# A nanobody against a helix-turn-helix protein: reading the interface

How can one binding surface satisfy a helix that mixes greasy side chains with arginines, and also a strand that exposes both backbone groups and hydrophobic side chains? That was the problem posed by this site on a helix-turn-helix domain-containing protein from Megamonas hypermegale. All the structures were modeled, so every binding effect should be read as a prediction.

The target sequence: MIHKIDNKALGTKISCFRRLKGYTQAQLAERTGVSLSYIAKIESGLVSNCVSLPVVNDIAKELDISIDDLVDSNKKIIMG

The starting nanobody: QVQLVESGGGLVQAGGSLKVSCAASGRTSGITLMAWFRQAPGKEREFVSGIYLGDLEIYADSVKGRFTISRDNTKNTVSLQMDSLKPEDTAVYYCAADTNLDGYGGLFRGLDYWGQGTQVTVSS

Co-folded model of the target and the binder:
Amino acid sequence: MIHKIDNKALGTKISCFRRLKGYTQAQLAERTGVSLSYIAKIESGLVSNCVSLPVVNDIAKELDISIDDLVDSNKKIIMG
Amino acid sequence: QVQLVESGGGLVQAGGSLKVSCAASGRTSGITLMAWFRQAPGKEREFVSGIYLGDLEIYADSVKGRFTISRDNTKNTVSLQMDSLKPEDTAVYYCAADTNLDGYGGLFRGLDYWGQGTQVTVSS
């Protein structure tokens, strides 16, 4: 089952960390090897299914955070 | 529409502590992210710490375990408690805020609102 809140929460976190890192969506897309439109869908929570684990992993690596930080409800995250 | 004012900077000896604060005014109800950045002379501005939705704390690796961010949502004030300070922490510390992450996430770098900065100097 895909949780609507999980996709929205994930997308919001990705947008948050991307902005803190100083990237545009286009820069994040280029660095992670996915399309700009897919990054936009992910950040908006409009992906119809779960975002694939390889894509989430690549985004987390590029943003210097762990996958767990993106998908869990942790209250303290190290960026870098 | 949002104004940020930093305070609490100063001179401190290495190993000491200092607390900087950022007060937000104006249309603050939409703020979802507040963060601290710093810039040392001749260096690029770098992320230090942020607080998302009032309770998610984010830290750069260089300050983990030494700095603690907190937010008082009733006063729209974010504070950064800096302990175990090092000369390398010397910089102008800037407060920044963003009010619409979902609506503007694709087209702009960084955060929308910035303060004027407060100097923190750590002497050896």
């Amino acid at each position: 089952m895909i949780h609507k809140i999980d996709n929205k929460a994930l997308g919001t976190k990705i947008s948050c960390f991307r902005r803190l890192k100083g990237y545009t969506q286009a820069q994040l897309a280029e660095r992670t090897g996915v399309s700009l439109s897919y990054i936009a869908k992910i950040e908006s929570g409009l992906v119809s299914n779960c975002v694939s684990l390889p894509v989430v992993n690549d985004i987390a690596k590029e943003l210097d955070i762990s996958i767990d930080d993106l998908v869990d409800s942790n209250k303290k995250i190290i960026m870098g | 529409q949002v104004q940020l004012v930093e305070s609490g900077g100063g001179l401190v000896q290495a190993g000491g502590s200092l607390k900087v604060s950022c007060a937000a005014s104006g249309r603050t109800s939409g703020i979802t992210l507040m963060a601290w950045f710093r810039q040392a002379p001749g260096k690029e501005r770098e992320f230090v710490s942020g607080i998302y939705l009032g309770d998610l704390e984010i830290y750069a690796d260089s300050v983990k375990g030494r700095f603690t961010i907190s937010r008082d949502n009733t006063k729209n004030t974010v504070s950064l408690q800096m302990d175990s300070l090092k000369p390398e922490d010397t910089a102008v510390y800037y407060c920044a805020a963003d009010t619409n992450l979902d609506g503007y996430g694709g087209l702009f770098r960084g955060l929308d609102y910035w303060g004027q900065g407060t100097q923190v100097t750590v002497s050896s």

Numbering runs sequentially along each chain, without an antibody scheme. Every replacement was in the binder, and each mutant was built from and compared with the best design so far, the incumbent.

## 1. p.Leu33Trp and p.Leu56Asn

We began with Leu33 in CDR1, which rested against Cys16 and Leu20 of the target helix, and Leu56 in CDR2, which lay against target Lys75 and Ile77. The mutant was a far poorer predicted binder, with no reliable pose. Tryptophan may have crowded the helix, or asparagine may have been too polar beside the strand.

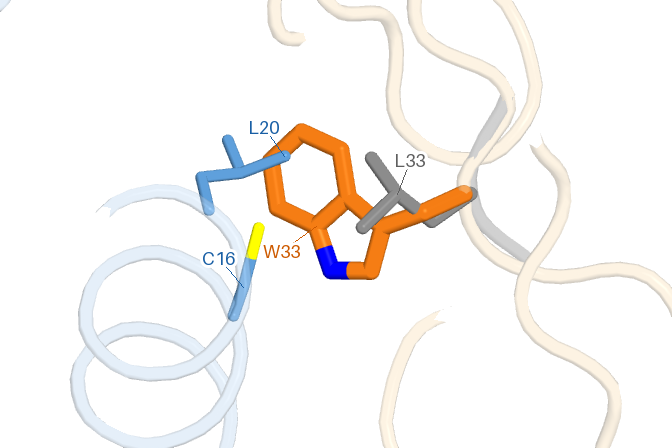
p.Leu33Trp overlaid on the earlier pose near Cys16 and Leu20, with the old side chain gray, the new one orange and target residues blue. Dashes in these pictures mark polar contacts in a single prediction; the text follows the consensus of the predictions, so the two can differ.

## 2. p.Leu33Val and p.Gly106Ala

Here the same leucine was shortened, while CDR3 Gly106, whose backbone bonded to that of target Gln25, acquired a methyl group. The result was a large predicted loss, and the binder could not be placed with confidence. Valine might have fallen short of the helix, although alanine could also have altered the loop.

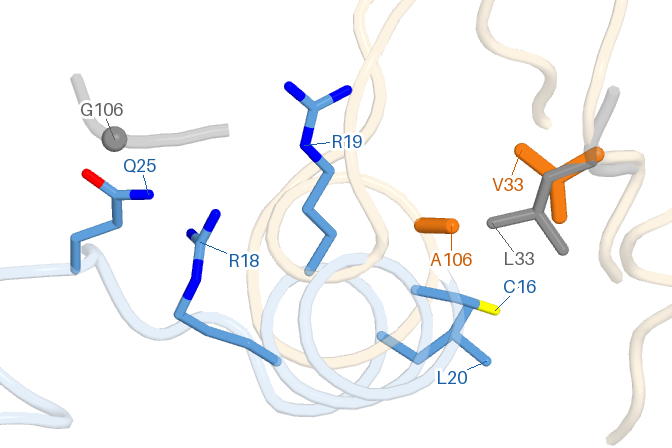
p.Gly106Ala and p.Leu33Val overlaid on the earlier pose near target Cys16, Arg18, Arg19, Leu20 and Gln25.

## 3. p.Leu56Ile and p.Tyr104Arg

Leu56 touched target Lys75 and Ile77, whereas Tyr104 in CDR3 had no lasting partner. This mutant was predicted to bind better and became the incumbent, carrying both replacements forward. Ile56 kept the same partners, and Arg104 made no steady contact. Elsewhere, binder Leu111 and Asp112 engaged target Arg19. Isoleucine's beta branching may have suited the extended backbone beside the target strand, but neither replacement was tested alone.

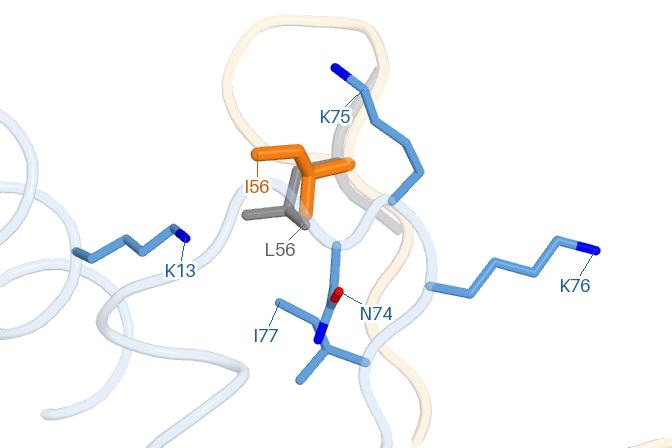
p.Leu56Ile beside target Lys13, Asn74, Lys75, Lys76 and Ile77.

## 4. p.Ile58Thr and p.Gly110Thr

Ile58 in CDR2 sat against a hydrophobic cluster of target Phe17, Leu20 and Met79, while Gly110 in CDR3 grazed target Arg19 and Gly22. A large predicted loss followed, with no dependable pose. Putting a hydroxyl into that greasy cluster was a plausible cost, as was restricting the glycine's backbone.

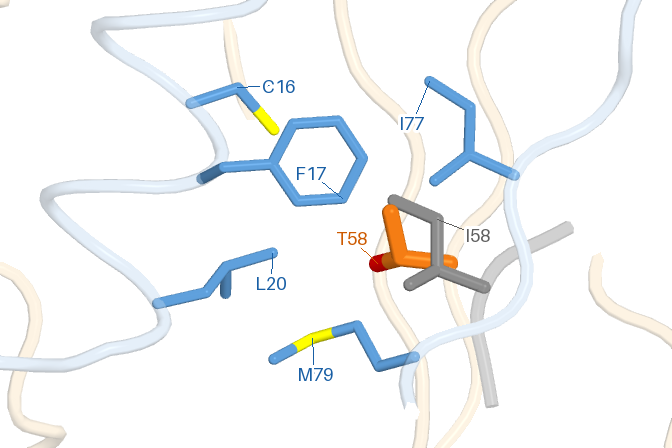
p.Ile58Thr with target Cys16, Phe17, Leu20, Ile77 and Met79.

## 5. p.Ala35Phe and p.Phe108Gly

Ala35 in CDR1 just reached target Leu20, and Phe108 in CDR3 brushed target Arg18, Tyr23 and Thr24. The mutant was predicted to bind much worse. The pose shifted: Phe35 now pressed on Leu20, framework Phe37 lost it, and Gly108 had no steady contact. The new ring may have displaced existing packing, or the missing ring may have supported the loop.

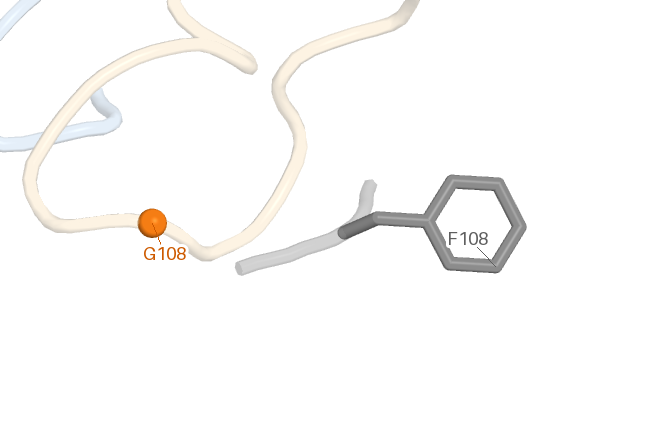
p.Phe108Gly, with the old binder laid onto the new pose and no target residue close enough to draw.

## 6. p.Tyr52Val and p.Tyr59Asn

Both tyrosines belonged to CDR2. Tyr52 touched target Cys16, while Tyr59 lay on target Ile78 and made backbone hydrogen bonds with Ile77 and Met79. Predicted binding was essentially unchanged, and the incumbent stayed. Val52 reached both Cys16 and Phe17; Asn59 lost Ile78 but kept the backbone bonds. Strand pairing uses main-chain atoms, which probably explained why it survived the loss of a ring.

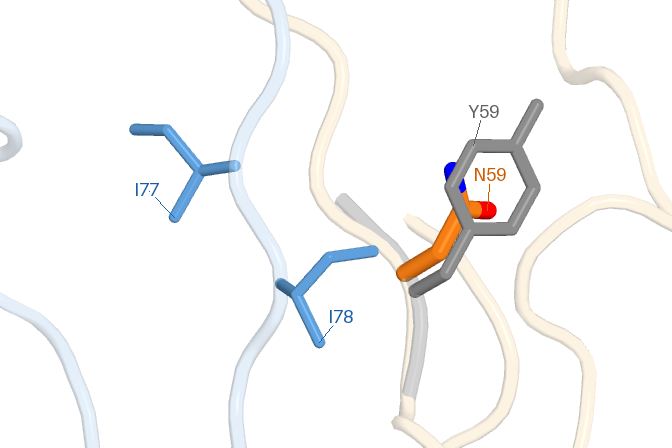
p.Tyr59Asn beside target Ile77 and Ile78.

## 7. p.Asp98Ser and p.Leu111Gly

In CDR3, Asp98 formed a salt bridge with target Arg19, and Leu111 leaned on Arg19 and Leu20. This was a much poorer predicted binder. Ser98 offered the arginine only a hydrogen bond, Gly111 made no lasting contact, and binder Phe37 lost target Leu20. Removing a countercharge and hydrophobic cover together probably weakened the hold on the helix.

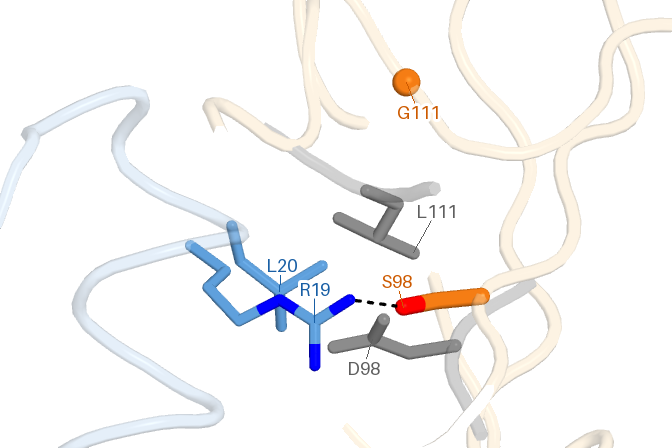
p.Asp98Ser and p.Leu111Gly near target Arg19 and Leu20.

## 8. p.Tyr59His and p.Gly110Ser

Tyr59 paired with the target strand and covered Ile78, while Gly110 lightly touched target Arg19 and Gly22. The predicted loss was large. In a shifted pose, His59 kept the backbone bonds and touched target Lys76, while Ser110 only skimmed the target. Binder Arg109 lost its bond to Gly22, and Leu111 left Arg19. Since the third-earlier strand pairing persisted and mutant 6 had tolerated losing the tyrosine, disruption of CDR3 by serine seemed the likelier cause.

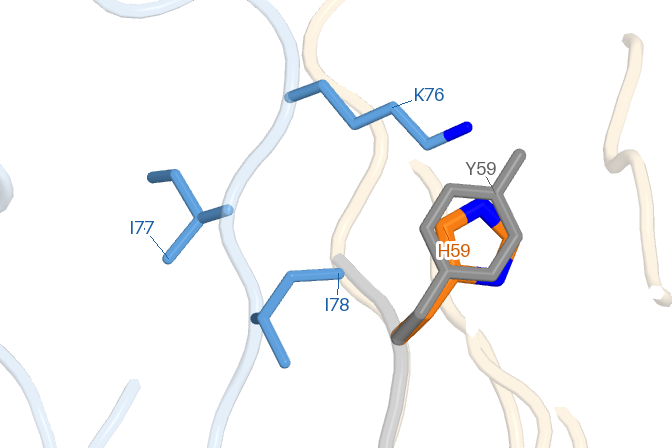
p.Tyr59His beside target Lys76, Ile77 and Ile78.

## 9. p.Asp102Gly and p.Gly106Asp

These replacements moved an acid along CDR3. In the incumbent, Asp102 had no steady partner, and Gly106 grazed target Arg18, Arg19 and Gln25. The exchange brought a predicted gain, making this the new incumbent. Gly102 made no steady contact, Asp106 merely brushed Arg19, and binder Asp112 lost its salt bridge to that arginine. The contacts did not explain the gain; a change in the loop's preferred shape was one possibility.

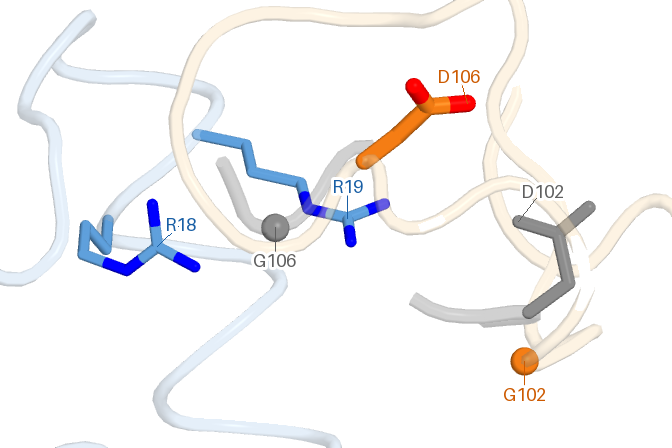
p.Gly106Asp and p.Asp102Gly near target Arg18 and Arg19.

## 10. p.Gly54Leu and p.Gly110Asn

Gly54 in CDR2 had no regular target contact, and Gly110 just reached target Arg19. The mutant was predicted to bind worse. Neither new side chain found a steady partner, and the pose moved: binder Tyr52 engaged target Ser15 and Arg19, while Leu33 and Phe37 lost their helix contacts. Threonine, serine and asparagine at 110 had now all accompanied losses, suggesting a need for glycine's flexibility, though each came with another replacement.

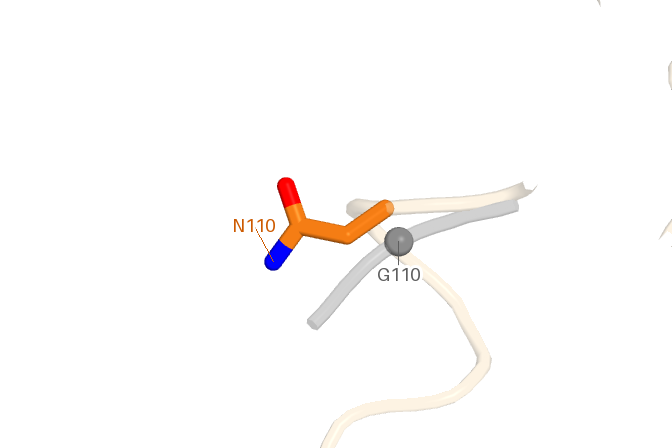
p.Gly110Asn, with the old binder laid onto the new pose and no target residue within drawing range.

## 11. p.Ile58Glu and p.Arg109Lys

Ile58 nestled against target Phe17, Leu20 and Met79, and Arg109 in CDR3 lay on target Thr24. The mutant proved a far poorer predicted binder, lacking any convincing pose. Burying a carboxylate among hydrophobic groups is costly, so glutamate was the stronger suspect, consistent with the threonine result at the same position.

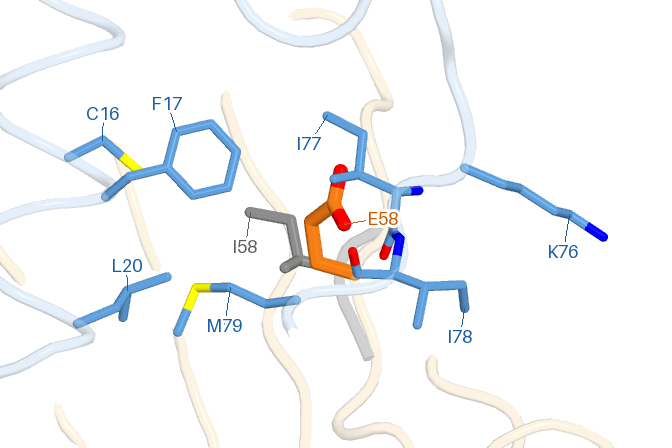
p.Ile58Glu overlaid on the earlier pose near target Cys16, Phe17, Leu20 and Lys76 through Met79.

## 12. p.Leu33Arg and p.Leu111Phe

Both leucines touched target Leu20, with Leu33 also reaching Cys16 and Leu111 reaching Arg19. Again the prediction was a large loss with no trustworthy pose. Arginine brought positive charge toward an already basic helix, and phenylalanine demanded more room. Larger, smaller and charged substitutes for Leu33 had all fared badly, hinting that leucine's fit mattered in this pose.

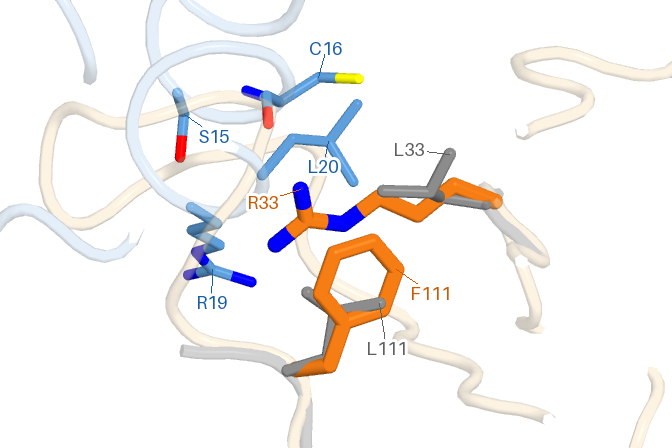
p.Leu33Arg and p.Leu111Phe overlaid on the earlier pose near target Ser15, Cys16, Arg19 and Leu20.

## 13. p.Asp98Glu and p.Leu101Gly

Asp98 lay against target Arg19 in a salt bridge, while Leu101 in CDR3 by now had no steady contact. The mutant was a better predicted binder and took over as the incumbent.

The pose shifted. Glu98 kept the salt bridge, and the Gly101 backbone hydrogen-bonded to Arg19. Binder Tyr52 engaged target Ser15 and Arg19, while Leu33 and Phe37 gave up their helix contacts. Mutant 10 had made those same trades with a predicted loss, so they could not be the whole explanation. A longer acid and a more flexible loop may together have let CDR3 close around the arginine.

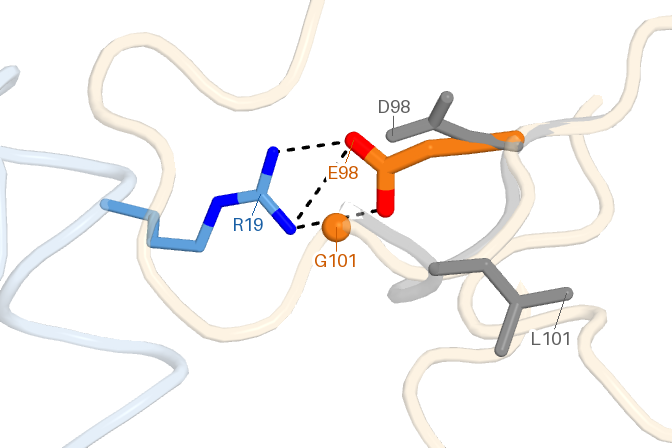
p.Asp98Glu and p.Leu101Gly near target Arg19, with the old binder laid onto the new pose.

## 14. p.Glu57Asp and p.Gly101Arg

Glu57 in CDR2 made backbone bonds with target Lys75 and Ile77 and lay against Lys76, while Gly101 bonded to target Arg19. This pair was predicted to bind far worse. Asp57 preserved the strand pairing but lost Lys76, and Arg101 had no steady partner. The pose moved, returning binder Leu33 to the helix and pulling Tyr52 off Ser15 and Arg19. A side chain at 101 probably hindered the loop's close approach.

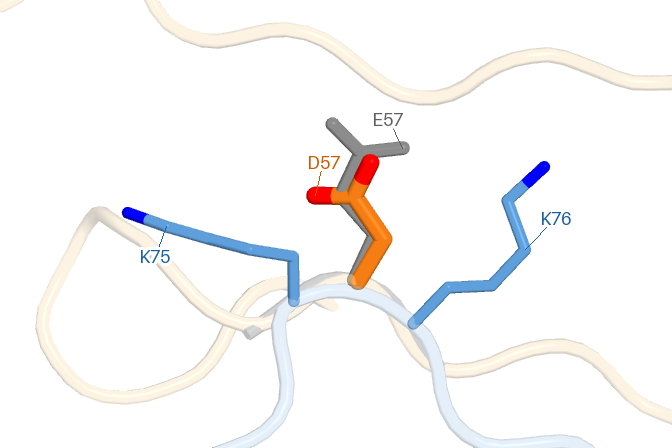
p.Glu57Asp near target Lys75 and Lys76, with the old binder laid onto the new pose.

## 15. p.Tyr52Leu and p.Gly101Tyr

Tyr52 now hydrogen-bonded to target Ser15 and Arg19 and also covered Cys16; Gly101 bonded to the same arginine. A large predicted loss resulted, and no pose was well supported. Leucine could not supply tyrosine's hydroxyl, and a ring at 101 may have obstructed the loop. Valine had been tolerated at 52, but that was before the tyrosine took on these bonds.

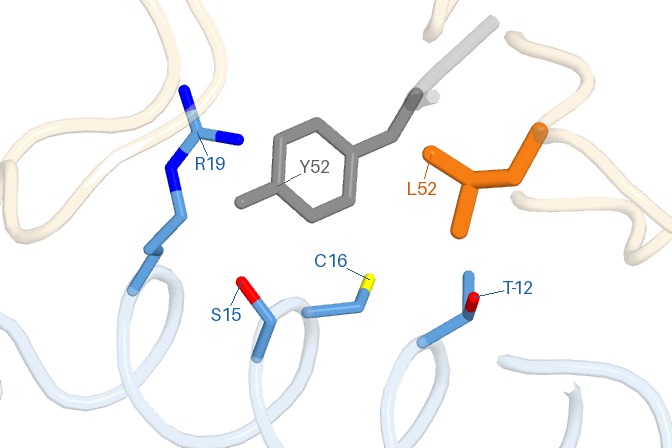
p.Tyr52Leu with target Thr12, Ser15, Cys16 and Arg19.

## 16. p.Arg104Trp and p.Leu107Gln

In the incumbent's CDR3, the Arg104 backbone bonded to target Arg18 and Arg19. Leu107 made a backbone bond with Arg19 and rested on Arg19 and Leu20. The mutant was a much poorer predicted binder. Trp104 only grazed target Ser44, Gln107 lost steady contact, and binder Leu33 and Phe37 returned to the helix in a shifted pose. Losing leucine's hydrophobic anchor, or adding tryptophan's bulk, may have unseated the loop.

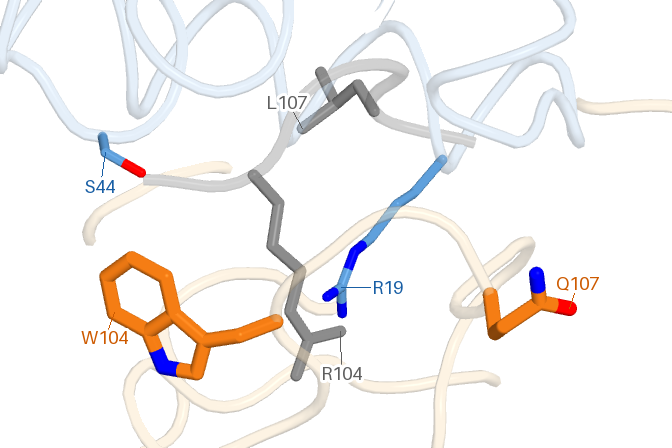
p.Arg104Trp and p.Leu107Gln near target Arg19 and Ser44, with the old binder laid onto the new pose.

## 17. p.Glu57His and p.Asp106Tyr

Glu57 paired with the target strand alongside Lys76, and Asp106 lightly touched target Arg19 and Gly22. The mutant was predicted to bind much worse, and its placement was uncertain. Both replacements removed negative charge near basic target residues. Charge alone could not account for position 57, however, since aspartate there had also accompanied a loss; glutamate's reach may have mattered.

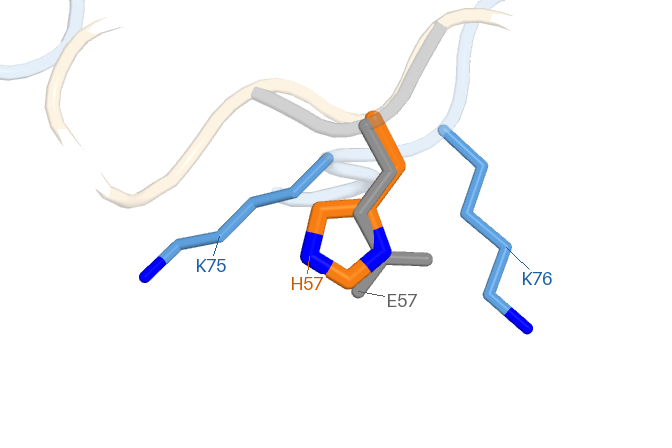
p.Glu57His overlaid on the earlier pose near target Lys75 and Lys76.

## 18. p.Leu53Phe and p.Leu107Val

Leu53 in CDR2 touched target Thr12, while Leu107 covered target Arg19 and Leu20 and bonded to the Arg19 backbone. The outcome was a predicted loss. Phe53 kept Thr12, but Val107 retained only its packing against Arg19. Together with the glutamine result, this suggested that position 107 needed both hydrophobicity and enough length to reach Leu20.

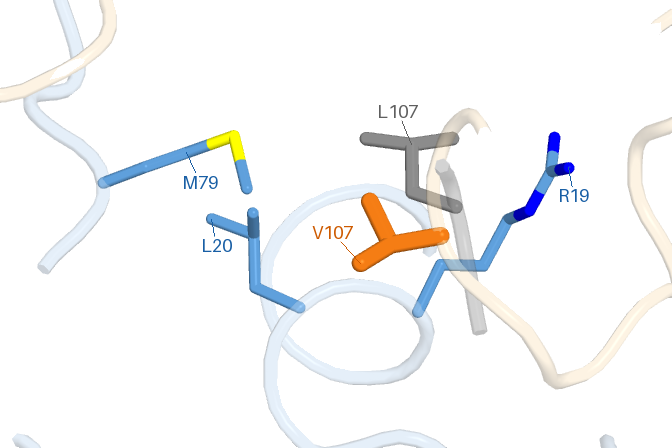
p.Leu107Val beside target Arg19, Leu20 and Met79.

## 19. p.Ser29Phe and p.Phe108Leu

Ser29 in CDR1 had no lasting target contact, whereas Phe108 now sat on target Leu20 and Met79. Predicted binding stayed about level, and the incumbent was retained. Phe29 found no steady partner, and Leu108 kept both hydrophobic contacts. This patch apparently accepted an aliphatic side chain as readily as a ring.

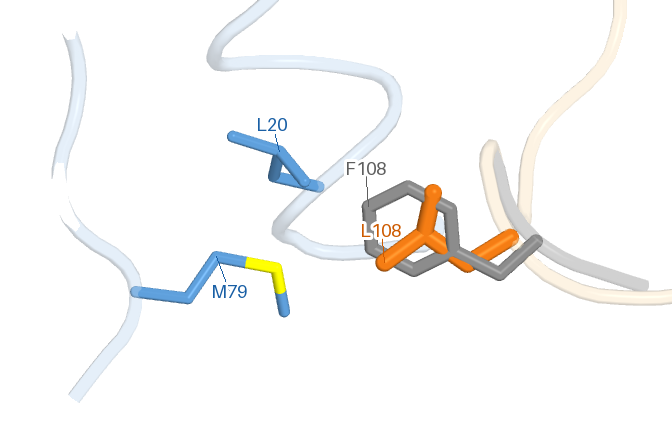
p.Phe108Leu beside target Leu20 and Met79.

## What the predictions favored

The best design was mutant 13, a far better predicted binder than the start, with a confidently modeled interface. It carried p.Leu56Ile, p.Asp98Glu, p.Leu101Gly, p.Asp102Gly, p.Tyr104Arg and p.Gly106Asp.

The final sequence: QVQLVESGGGLVQAGGSLKVSCAASGRTSGITLMAWFRQAPGKEREFVSGIYLGDIEIYADSVKGRFTISRDNTKNTVSLQMDSLKPEDTAVYYCAAETNGGGRGDLFRGLDYWGQGTQVTVSS

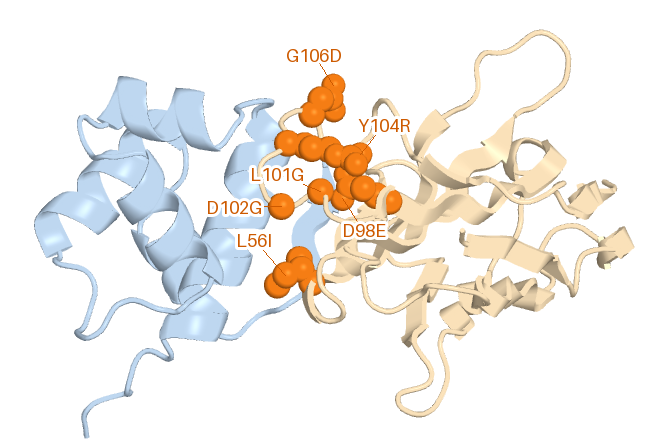
The final complex, with the target pale blue, the binder pale orange and side chains differing from the start shown as orange spheres.

Because replacements came in pairs, the preferences at single positions remained inferences. Along the target strand, the predictions favored backbone pairing through binder positions 57, 59 and 61, with glutamate beside target Lys76 and binder Asp55 countering Lys75. Hydrophobic Ile56 and Ile58 linked that strand to the helix, while position 59 could do without its ring.

On the helix, the favored arrangement centered on target Arg19. Binder Glu98 supplied a countercharge, Tyr52 a ring and hydroxyl, and a glycine-rich CDR3 offered backbone hydrogen bonds to both Arg18 and Arg19. Target Leu20 and Met79 were best served by hydrophobic cover, with leucine at binder position 107 and phenylalanine or leucine at 108.

The predictions argued against polar side chains at 58, a shorter or polar residue at 107, bulk at 101, and giving up the acid at 98 or the glycine at 110. Replacements at 33 and 111 also fared badly, although those were tested in the earlier pose, when both leucines still rested on the helix.